The target is a MarR family winged helix-turn-helix transcriptional regulator from Kocuria.

Target sequence: MFVDLLLTAAREFHVCQGEDPGIIELTATETNVMRFLDSHPGATPSEAAAATGLRRSNLSAALRALEHKGLVERAGDDRDRRSVRLHPTPLAQTNLARLHALWRRALEEALEGDRSGLDEAVDLLARLEAGRARARTRSAGAP

Starting nanobody, numbered sequentially along the chain: QVQLVESGGGLVQPGRSLRLSCAASGYDGGFPYMAWYRQAPGKQRELVASIYLTGYTEYADSVKGRFTISRDNGKNTVYLQMNSLKPEDTAVYYCNVQTEYYWGQGTQVTVSS

Modelled complex:
């Protein structure tokens, strides 16, 4: 029940991007990559893959799409891709702020202004994230 | 961009106390998870204590009853009160927010005679 509701809610908040024509739509993967890079400008692709839990091929595809959308730029020599650093553009910062504002409004509307239980739900989701992150670290050392 | 400013480390004798603080800034979404980790020489970084938005806490077994984590949500600041310090508590202590994404630079705690 809980995980099914979580996946349904994530899809609902993802698809609402289309309600604001000023938003550059992102896939769920692209959104997670952009959220990481917003906080870690200058991160390497390896750091972004580790932080997002993406395989390198899936990360590379997301980065190409984000670059094509004008949301990510690479710093460094194009002849030495091993030293590439990733930066969100100003357009990306604006777009993410619009997404956050949209999500905040959609949440407020769905709850009809009643925020009871929300802090407890945030705690539960944060605990879940922490537990899953620890499990990934242990599994990476197991084989 | 997220910034974490740690303070309160130092050199103290066994049995004494220290209070660490970490002020977090630069993220409008807030910090539902705040934690202290530590790393002793030659060891992996380990969780010491974590605190969540509603005040739910978790502690490593080695520090239960001696350390207390707390937070001030109005200041986005997390604290670690470390009582009855032992030489085994000697480490660099790191502030962490958002489950291993954002780390402070660390503050040294040294407990020795």
């Amino acid at each position: 029940m809980f995980v099914d509701l979580l996946l349904t809610a994530a899809r609902e908040f993802h698809v609402c991007q289309g309600e604001d024509p000023g938003i550059i739509e992102l896939t769920a993967t692209e959104t997670n990559v952009m959220r990481f890079l917003d906080s870690h400008p200058g991160a390497t692709p390896s750091e972004a893959a580790a932080a997002t839990g993406l395989r390198r091929s899936n990360l590379s595809a997301a980065l190409r799409a984000l670059e094509h959308k004008g949301l990510v730029e690479r710093a460094g020599d194009d002849r030495d891709r091993r030293s590439v650093r990733l930066h969100p553009t100003p357009l990306a910062q604006t777009n993410l702020a619009r997404l956050h504002a949209l999500w905040r409004r959609a949440l407020e509307e769905a709850l009809e202004g009643d925020r009871s239980g929300l802090d407890e739900a945030v705690d539960l989701l944060a605990r879940l994230e922490a537990g899953r992150a620890r499990a990934r670290t242990r599994s990476a050392g197991a084989p | 961009q997220v910034q974490l400013v740690e303070s309160g480390g130092g050199l103290v004798q066994p049995g004494r106390s220290l209070r660490l603080s970490c002020a977090a800034s630069g993220y409008d979404g807030g910090f539902p998870y705040m934690a202290w980790y530590r790393q002793a020489p030659g060891k992996q970084r380990e969780l010491v204590a974590s605190i969540y938005l509603t005040g739910y806490t978790e502690y490593a077994d080695s520090v239960k009853g001696r350390f207390t984590i707390s937070r001030d949500n109005g200041k986005n600041t997390v604290y670690l009160q470390m009582n009855s310090l032992k030489p085994e508590d000697t480490a660099v202590y790191y502030c962490n927010v958002q489950t291993e994404y954002y780390w402070g630079q660390g503050t040294q705690v040294t407990v020795s005679s």

All structures and outcomes here are model predictions, and none has been checked by experiment.

What does P32Y/T99A/Y101V do to the nanobody? P32 in CDR1 rests against target V122. In CDR3, T99 lies against target E129 and A130, and Y101 against target F36 and A51.

Prediction: The modelled interface improves, and this mutant becomes the parent sequence. Y32 keeps the V122 contact, reaches target A126 and hydrogen-bonds to E129. A99 keeps the threonine's partners, V101 has no lasting contact, and binder E100 now meets target A133. Tyrosine plausibly suits position 32 because its ring covers nonpolar helix surface while its hydroxyl reaches a carboxylate, though its share of the gain cannot be isolated.

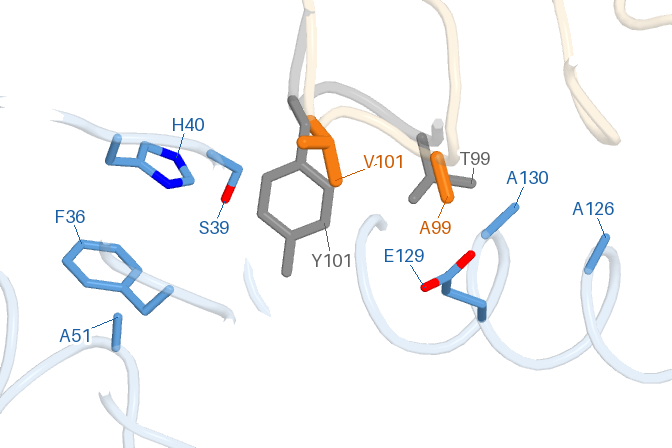
Y101V and T99A near target F36, H40, A51, E129 and A130, with old side chains gray, new ones orange and target residues blue. Throughout, dashed lines are the polar contacts of just the one model drawn; the text goes by what most predictions agree on, which may be fewer bonds.

How does Y32P/A99T/E100D fare? Binder Y32 touches target V122, A126 and E129, A99 touches E129 and A130, and E100 touches A133.

Prediction: The mutant is far less likely to bind, by the model, which cannot place it reliably on the target. The parent sequence stays. Proline cannot make the tyrosine's hydrogen bond, and aspartate has less reach than glutamate. P32 and T99 both made contacts in the starting design, so they may depend on support from Y101, which is now absent.

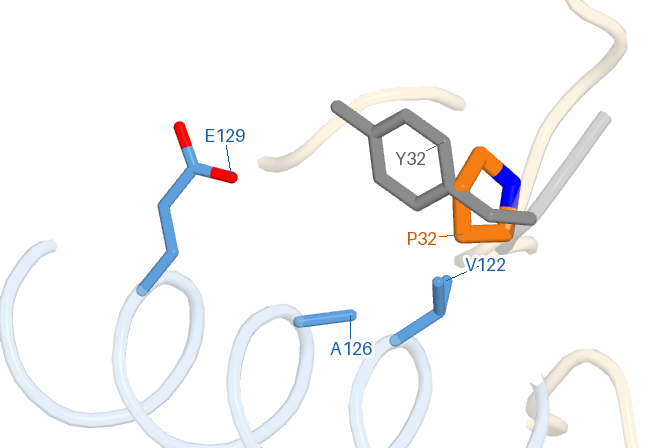
Y32P beside target V122, A126 and E129.

What happens with Y27Q/T54N/Q98N? Binder Y27 in CDR1 has no regular partner, and Q98 in CDR3 only grazes target E129. T54 in CDR2 sits against target D119, E120 and D123, hydrogen-bonding to D123 through both backbone and side chain.

Prediction: The modelled interface deteriorates sharply, leaving no dependable pose, and the mutant is dropped. T54N is a natural suspect, since an amide may not reproduce the geometry of threonine's short hydroxyl bond to D123. The other mutations could also disturb their loops.

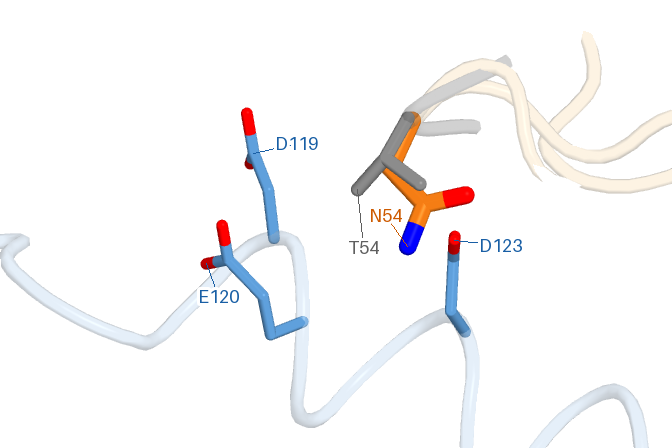
T54N, overlaid on the parent's pose, near target D119, E120 and D123.

What is the effect of Y32A/Y33E/L53Y? Binder Y32 spans target V122, A126 and E129, and its neighbor Y33 covers A130. L53 in CDR2 leans on target D119 and V122, with its backbone hydrogen-bonded to D123.

Prediction: Binding becomes much less likely, by the model, and the parent sequence is kept. No trustworthy arrangement emerges. The mutant removes both CDR1 rings from the target helix, brings a negative charge toward an already acidic surface and enlarges position 53. Any of these could contribute.

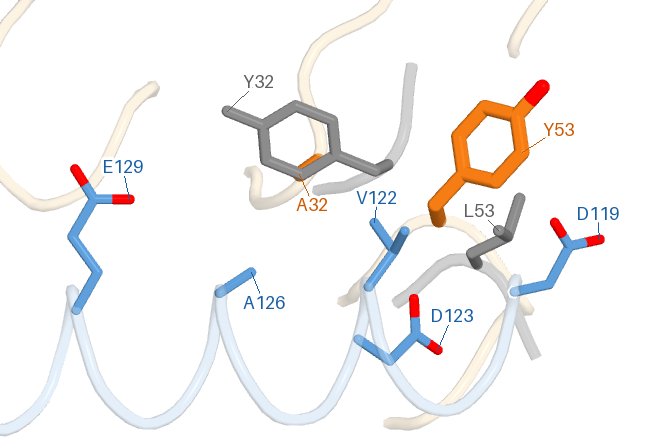
L53Y and Y32A with target D119, V122, D123, A126 and E129.

And Y27Q/Y32M/L53Y? Binder Y27 makes no consistent contact, while Y32 and L53 share target V122 and hydrogen-bond to E129 and D123, respectively.

Prediction: A large deterioration of the modelled interface follows, with the nanobody's position left uncertain. Nothing is carried forward. Methionine offers nonpolar bulk but no hydroxyl for E129, so greasiness alone may not be enough at position 32. The accompanying mutations prevent a firm conclusion.

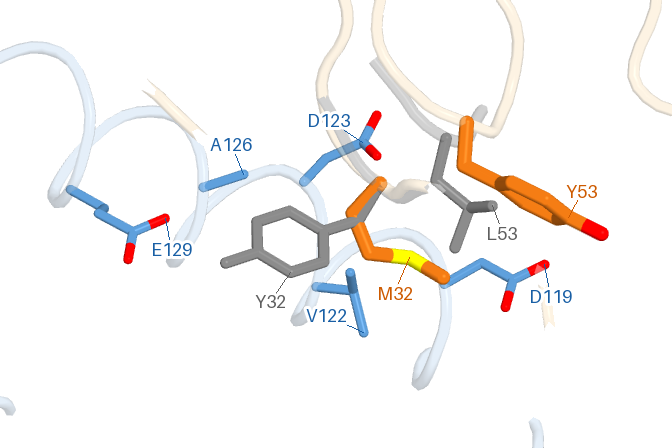
Y32M and L53Y, overlaid on the parent's pose, near target D119, V122, D123, A126 and E129.

What comes of Y27L/T54R/Y102S? Binder Y27 has no stable partner, T54 nestles among target D119, E120 and D123, and Y102 in CDR3 contacts target S39.

Prediction: By the model, this mutant is far less likely to bind, and it is set aside without a credible pose. Arginine might seem a good match for an acidic patch, but it is long and cannot copy threonine's close hydrogen bond. Fit may matter more than charge here, although shrinking Y102 could also be responsible.

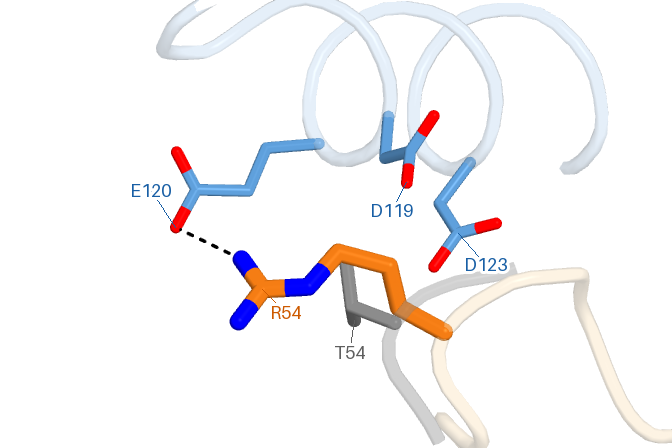
T54R facing target D119, E120 and D123.

What does the pair Y32A/L53Y do? Binder Y32 contacts target V122, A126 and E129, and L53 contacts D119, V122 and D123.

Prediction: The modelled interface deteriorates severely and has no settled geometry, so the parent sequence remains. This pair is damaging even with Y33 intact. Both positions border V122, and a larger residue at 53 evidently does not make up for a smaller one at 32. Whether Y53 is harmful by itself is unresolved.

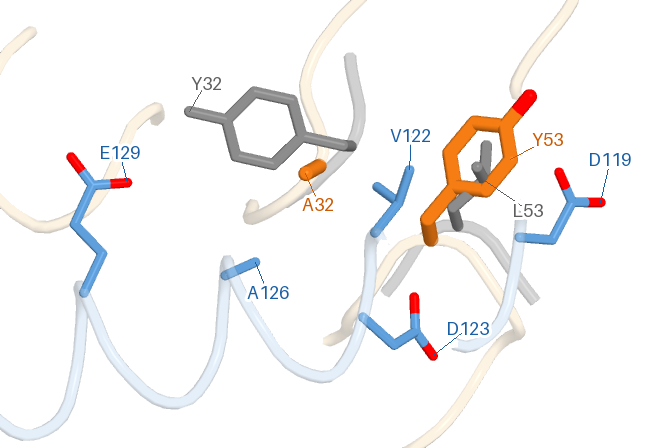
L53Y and Y32A around target V122, with D119, D123, A126 and E129 also drawn.

How about Y32N/Q98Y/E100D? Binder Y32 lies over target V122 and A126 and bonds to E129, Q98 brushes E129, and E100 meets A133.

Prediction: The model makes binding far less likely and finds no convincing placement. The mutant is discarded. Asparagine can donate a hydrogen bond, but it is probably too short to cover V122 and reach E129 as tyrosine does. A bulky ring at position 98 may add to the problem.

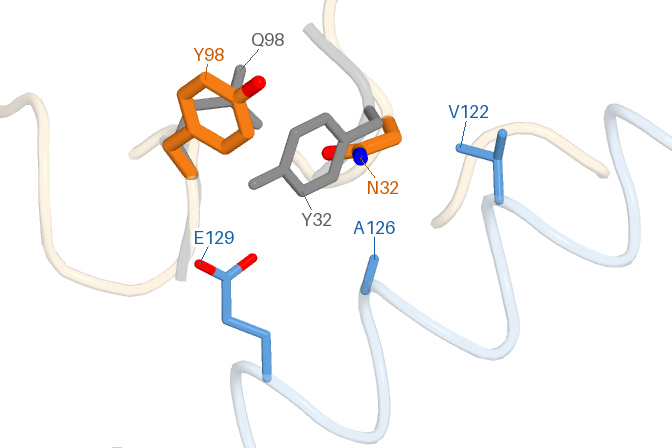
Y32N and Q98Y near target V122, A126 and E129.

Where does Y52F/L53D/Y102I lead? Binder Y52 in CDR2 lies along target D123, A126 and R127. L53 rests on D119 and V122, and Y102 on S39.

Prediction: The modelled interface deteriorates greatly, with no reliable complex, and the parent sequence stands. L53D is the most drastic change chemically, replacing a nonpolar contact with a carboxylate beside target D119 and D123. Repulsion is a reasonable inference, but the cost of changing either tyrosine is unknown.

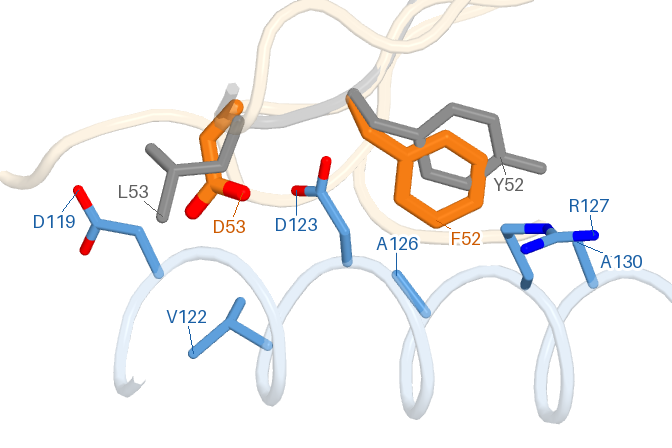
Y52F and L53D, overlaid on the parent's pose, near target D119, V122, D123, A126 and R127.

What follows from D28T/G30T/E100S? Binder D28 and G30 in CDR1 have no persistent target contacts, and E100 lies against target A133.

Prediction: The mutant is more likely to bind, by the model, and takes over as the parent sequence. Neither threonine gains a steady partner, and S100 only skims A133. Elsewhere, binder framework residue Y37 meets target R134, and the V101 backbone hydrogen-bonds to target H40. The benefit may be indirect: removing negative charges could ease the approach to an acidic surface, and replacing glycine could stiffen CDR1.

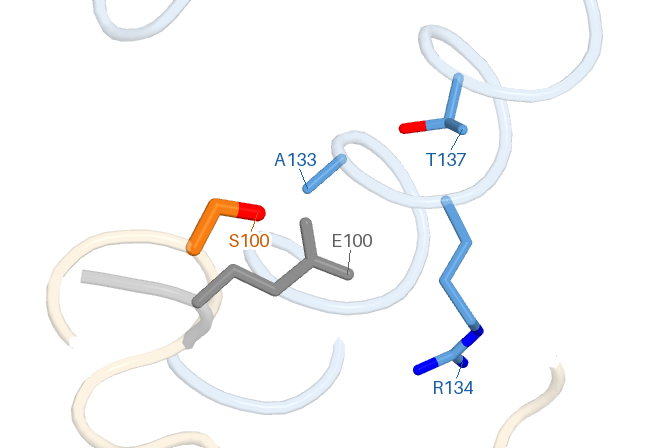
E100S beside target A133, R134 and T137.

What does Y52M/A99P/Y102M change? Binder Y52 touches target D123, A126 and R127, A99 sits against E129 and A130, and Y102 now hydrogen-bonds to S39 as well as resting on it.

Prediction: Binding is much less likely, by the model, and no pose can be trusted. These mutations are not retained. Methionines lack the flat faces and hydroxyls of the tyrosines, while proline constrains the CDR3 backbone where it meets the target helix. Their separate effects cannot be told apart.

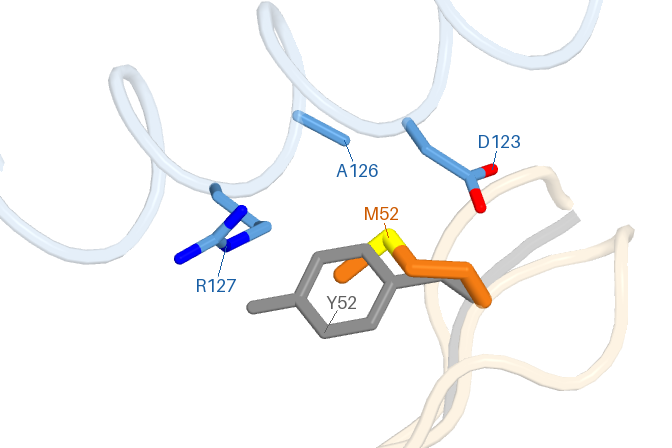
Y52M, overlaid on the parent's pose, with target D123, A126 and R127.

What is the result of Y32S/V101Y? Binder Y32 covers target V122, A126 and E129 and hydrogen-bonds to the last of these, while V101 bonds through its backbone to target H40.

Prediction: The modelled interface deteriorates, so the parent sequence is unchanged. S32 makes only glancing contact with V122 and A126 and loses the E129 bond. Y101 settles against target F36, H40 and A51. That ring may help preserve a pose, which would fit the starting design's tolerance of P32, but it apparently does not replace what Y32 supplies.

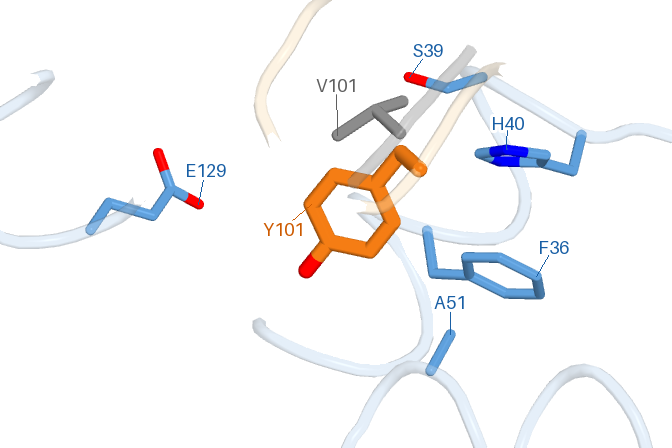
V101Y among target F36, S39, H40, A51 and E129.

How does the nanobody respond to F31I/Q98N? In the parent sequence, neither F31 in CDR1 nor Q98 in CDR3 touches the target consistently.

Prediction: The modelled interface improves, making this the new parent sequence. I31 remains without a partner and N98 just grazes target E129, but the pose shifts. Binder Q1 hydrogen-bonds to target R85, V2 meets H40, and Y27 meets S39. Binder Y56 loses its firm contact with R127, and V101 its bond to H40. The smaller side chains may let the loops settle differently, though their own contacts do not explain the gain. Q98N is therefore tolerated in this background, despite its part in Y27Q/T54N/Q98N.

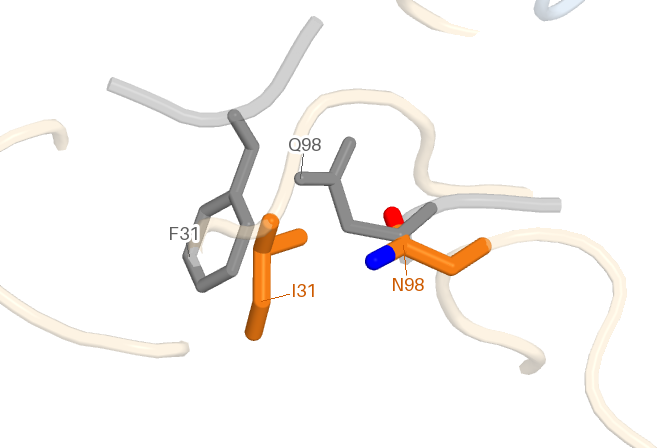
Q98N and F31I, with no target residue near enough to be drawn.

What about Y52W/N98L? Binder Y52 lies against target D123, A126 and R127, and N98 is in faint contact with E129.

Prediction: The mutant is far less likely to bind, by the model, and is abandoned with its placement unresolved. Tryptophan may be too wide for the tyrosine's site, and leucine removes a polar group near E129. Phenylalanine, methionine and tryptophan at position 52 all accompany large losses, hinting at a preference for tyrosine, but none is tried alone.

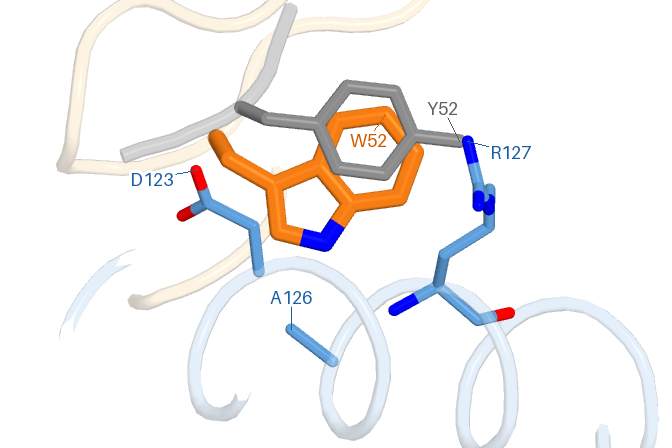
Y52W next to target D123, A126 and R127.

What does T28I/V101N bring? In the shifted pose, binder T28 hydrogen-bonds to the backbone of target D38, forms a backbone-to-backbone bond with S39 and touches P41. V101 rests on target A50.

Prediction: By the model, binding is less likely, and the parent sequence is retained. I28 only brushes D38 and S39, and binder Q1 loses its bond to target R85. N101 gains a hydrogen bond to the A50 backbone. Isoleucine is branched like threonine but has no hydroxyl, so the likely cost is the lost attachment to the end of this target helix.

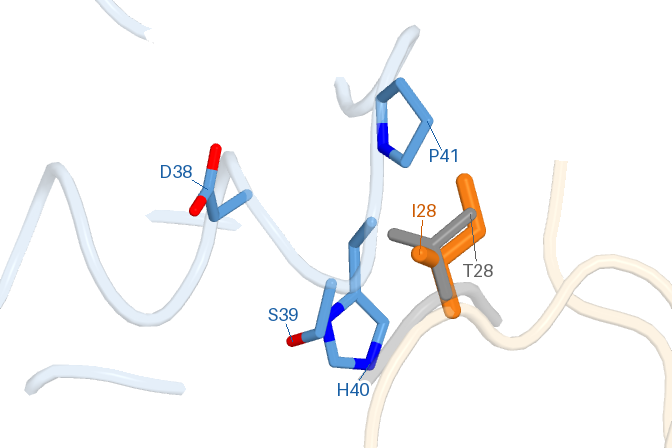
T28I beside target D38, S39, H40 and P41.

What happens with L53D/Y56S/V101G? Binder L53 contacts target D119 and V122 and bonds through its backbone to D123. Y56 in CDR2 lightly touches D123 and R127, and V101 touches A50.

Prediction: The modelled interface deteriorates drastically, no clear pose remains, and the mutant is rejected. As in the earlier L53D mutant, a carboxylate placed near D119 and D123 is a plausible cause. Trimming the other side chains also removes contact surface, and glycine may loosen CDR3.

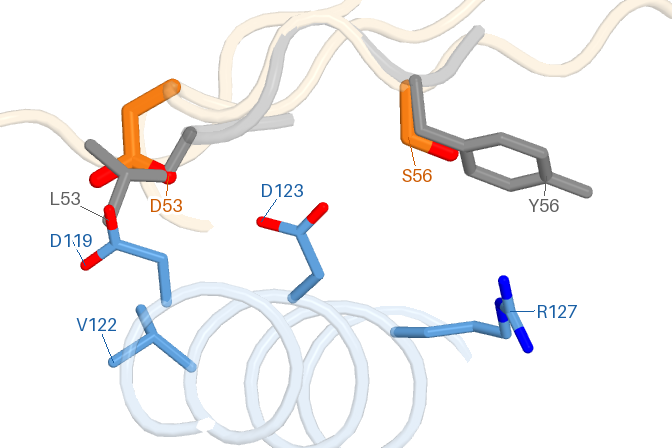
L53D and Y56S, overlaid on the parent's pose, near target D119, V122, D123 and R127.

Which design comes out best? It is the parent sequence reached with F31I/Q98N, carrying D28T/G30T/F31I/P32Y/Q98N/T99A/E100S/Y101V in all. By the model, it is far more likely to bind than the starting nanobody, and its interface is predicted with confidence.

Final sequence: QVQLVESGGGLVQPGRSLRLSCAASGYTGTIYYMAWYRQAPGKQRELVASIYLTGYTEYADSVKGRFTISRDNGKNTVYLQMNSLKPEDTAVYYCNVNASVYWGQGTQVTVSS

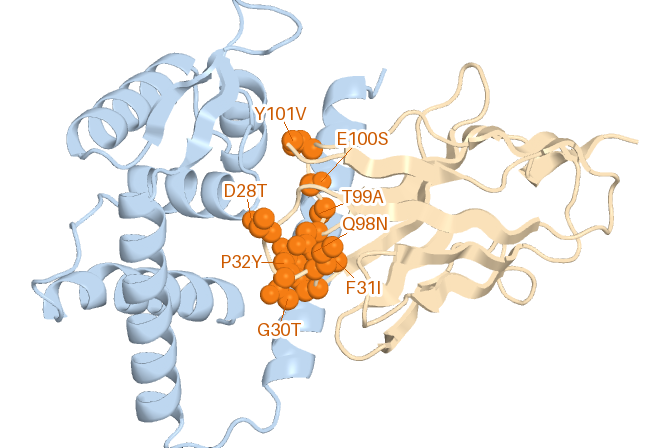
The whole final complex, with the target pale blue, the binder pale orange and side chains that differ from the start shown as orange spheres.

What does this target want from a binder? The predictions favor close coverage of the helical surface from target D119 to R134. Binder Y32 covers V122 and A126 while bonding to E129, and Y33 and Y52 add aromatic surface alongside. Nonpolar L53 and small, hydroxyl-bearing T54 hold the area around D123, and compact A99 fits against E129 and A130. Binder E58 forms a salt bridge with target R127, while framework residues Y37 and L47 meet R134.

The predictions also favor a second hold around target D38 to P41. Binder T28 supplies a hydroxyl for the target backbone, supported by Q1, V2 and Y27. Nearby, Y102 touches target F36 and H40 and hydrogen-bonds to E47, and V101 rests on A50.

The model disfavors mutants that replace Y32 or Y52, put an acid or a large ring at 53, lengthen 54 or remove the hydroxyl at 28. Because every mutant combines mutations, these preferences are inferred from patterns rather than isolated effects.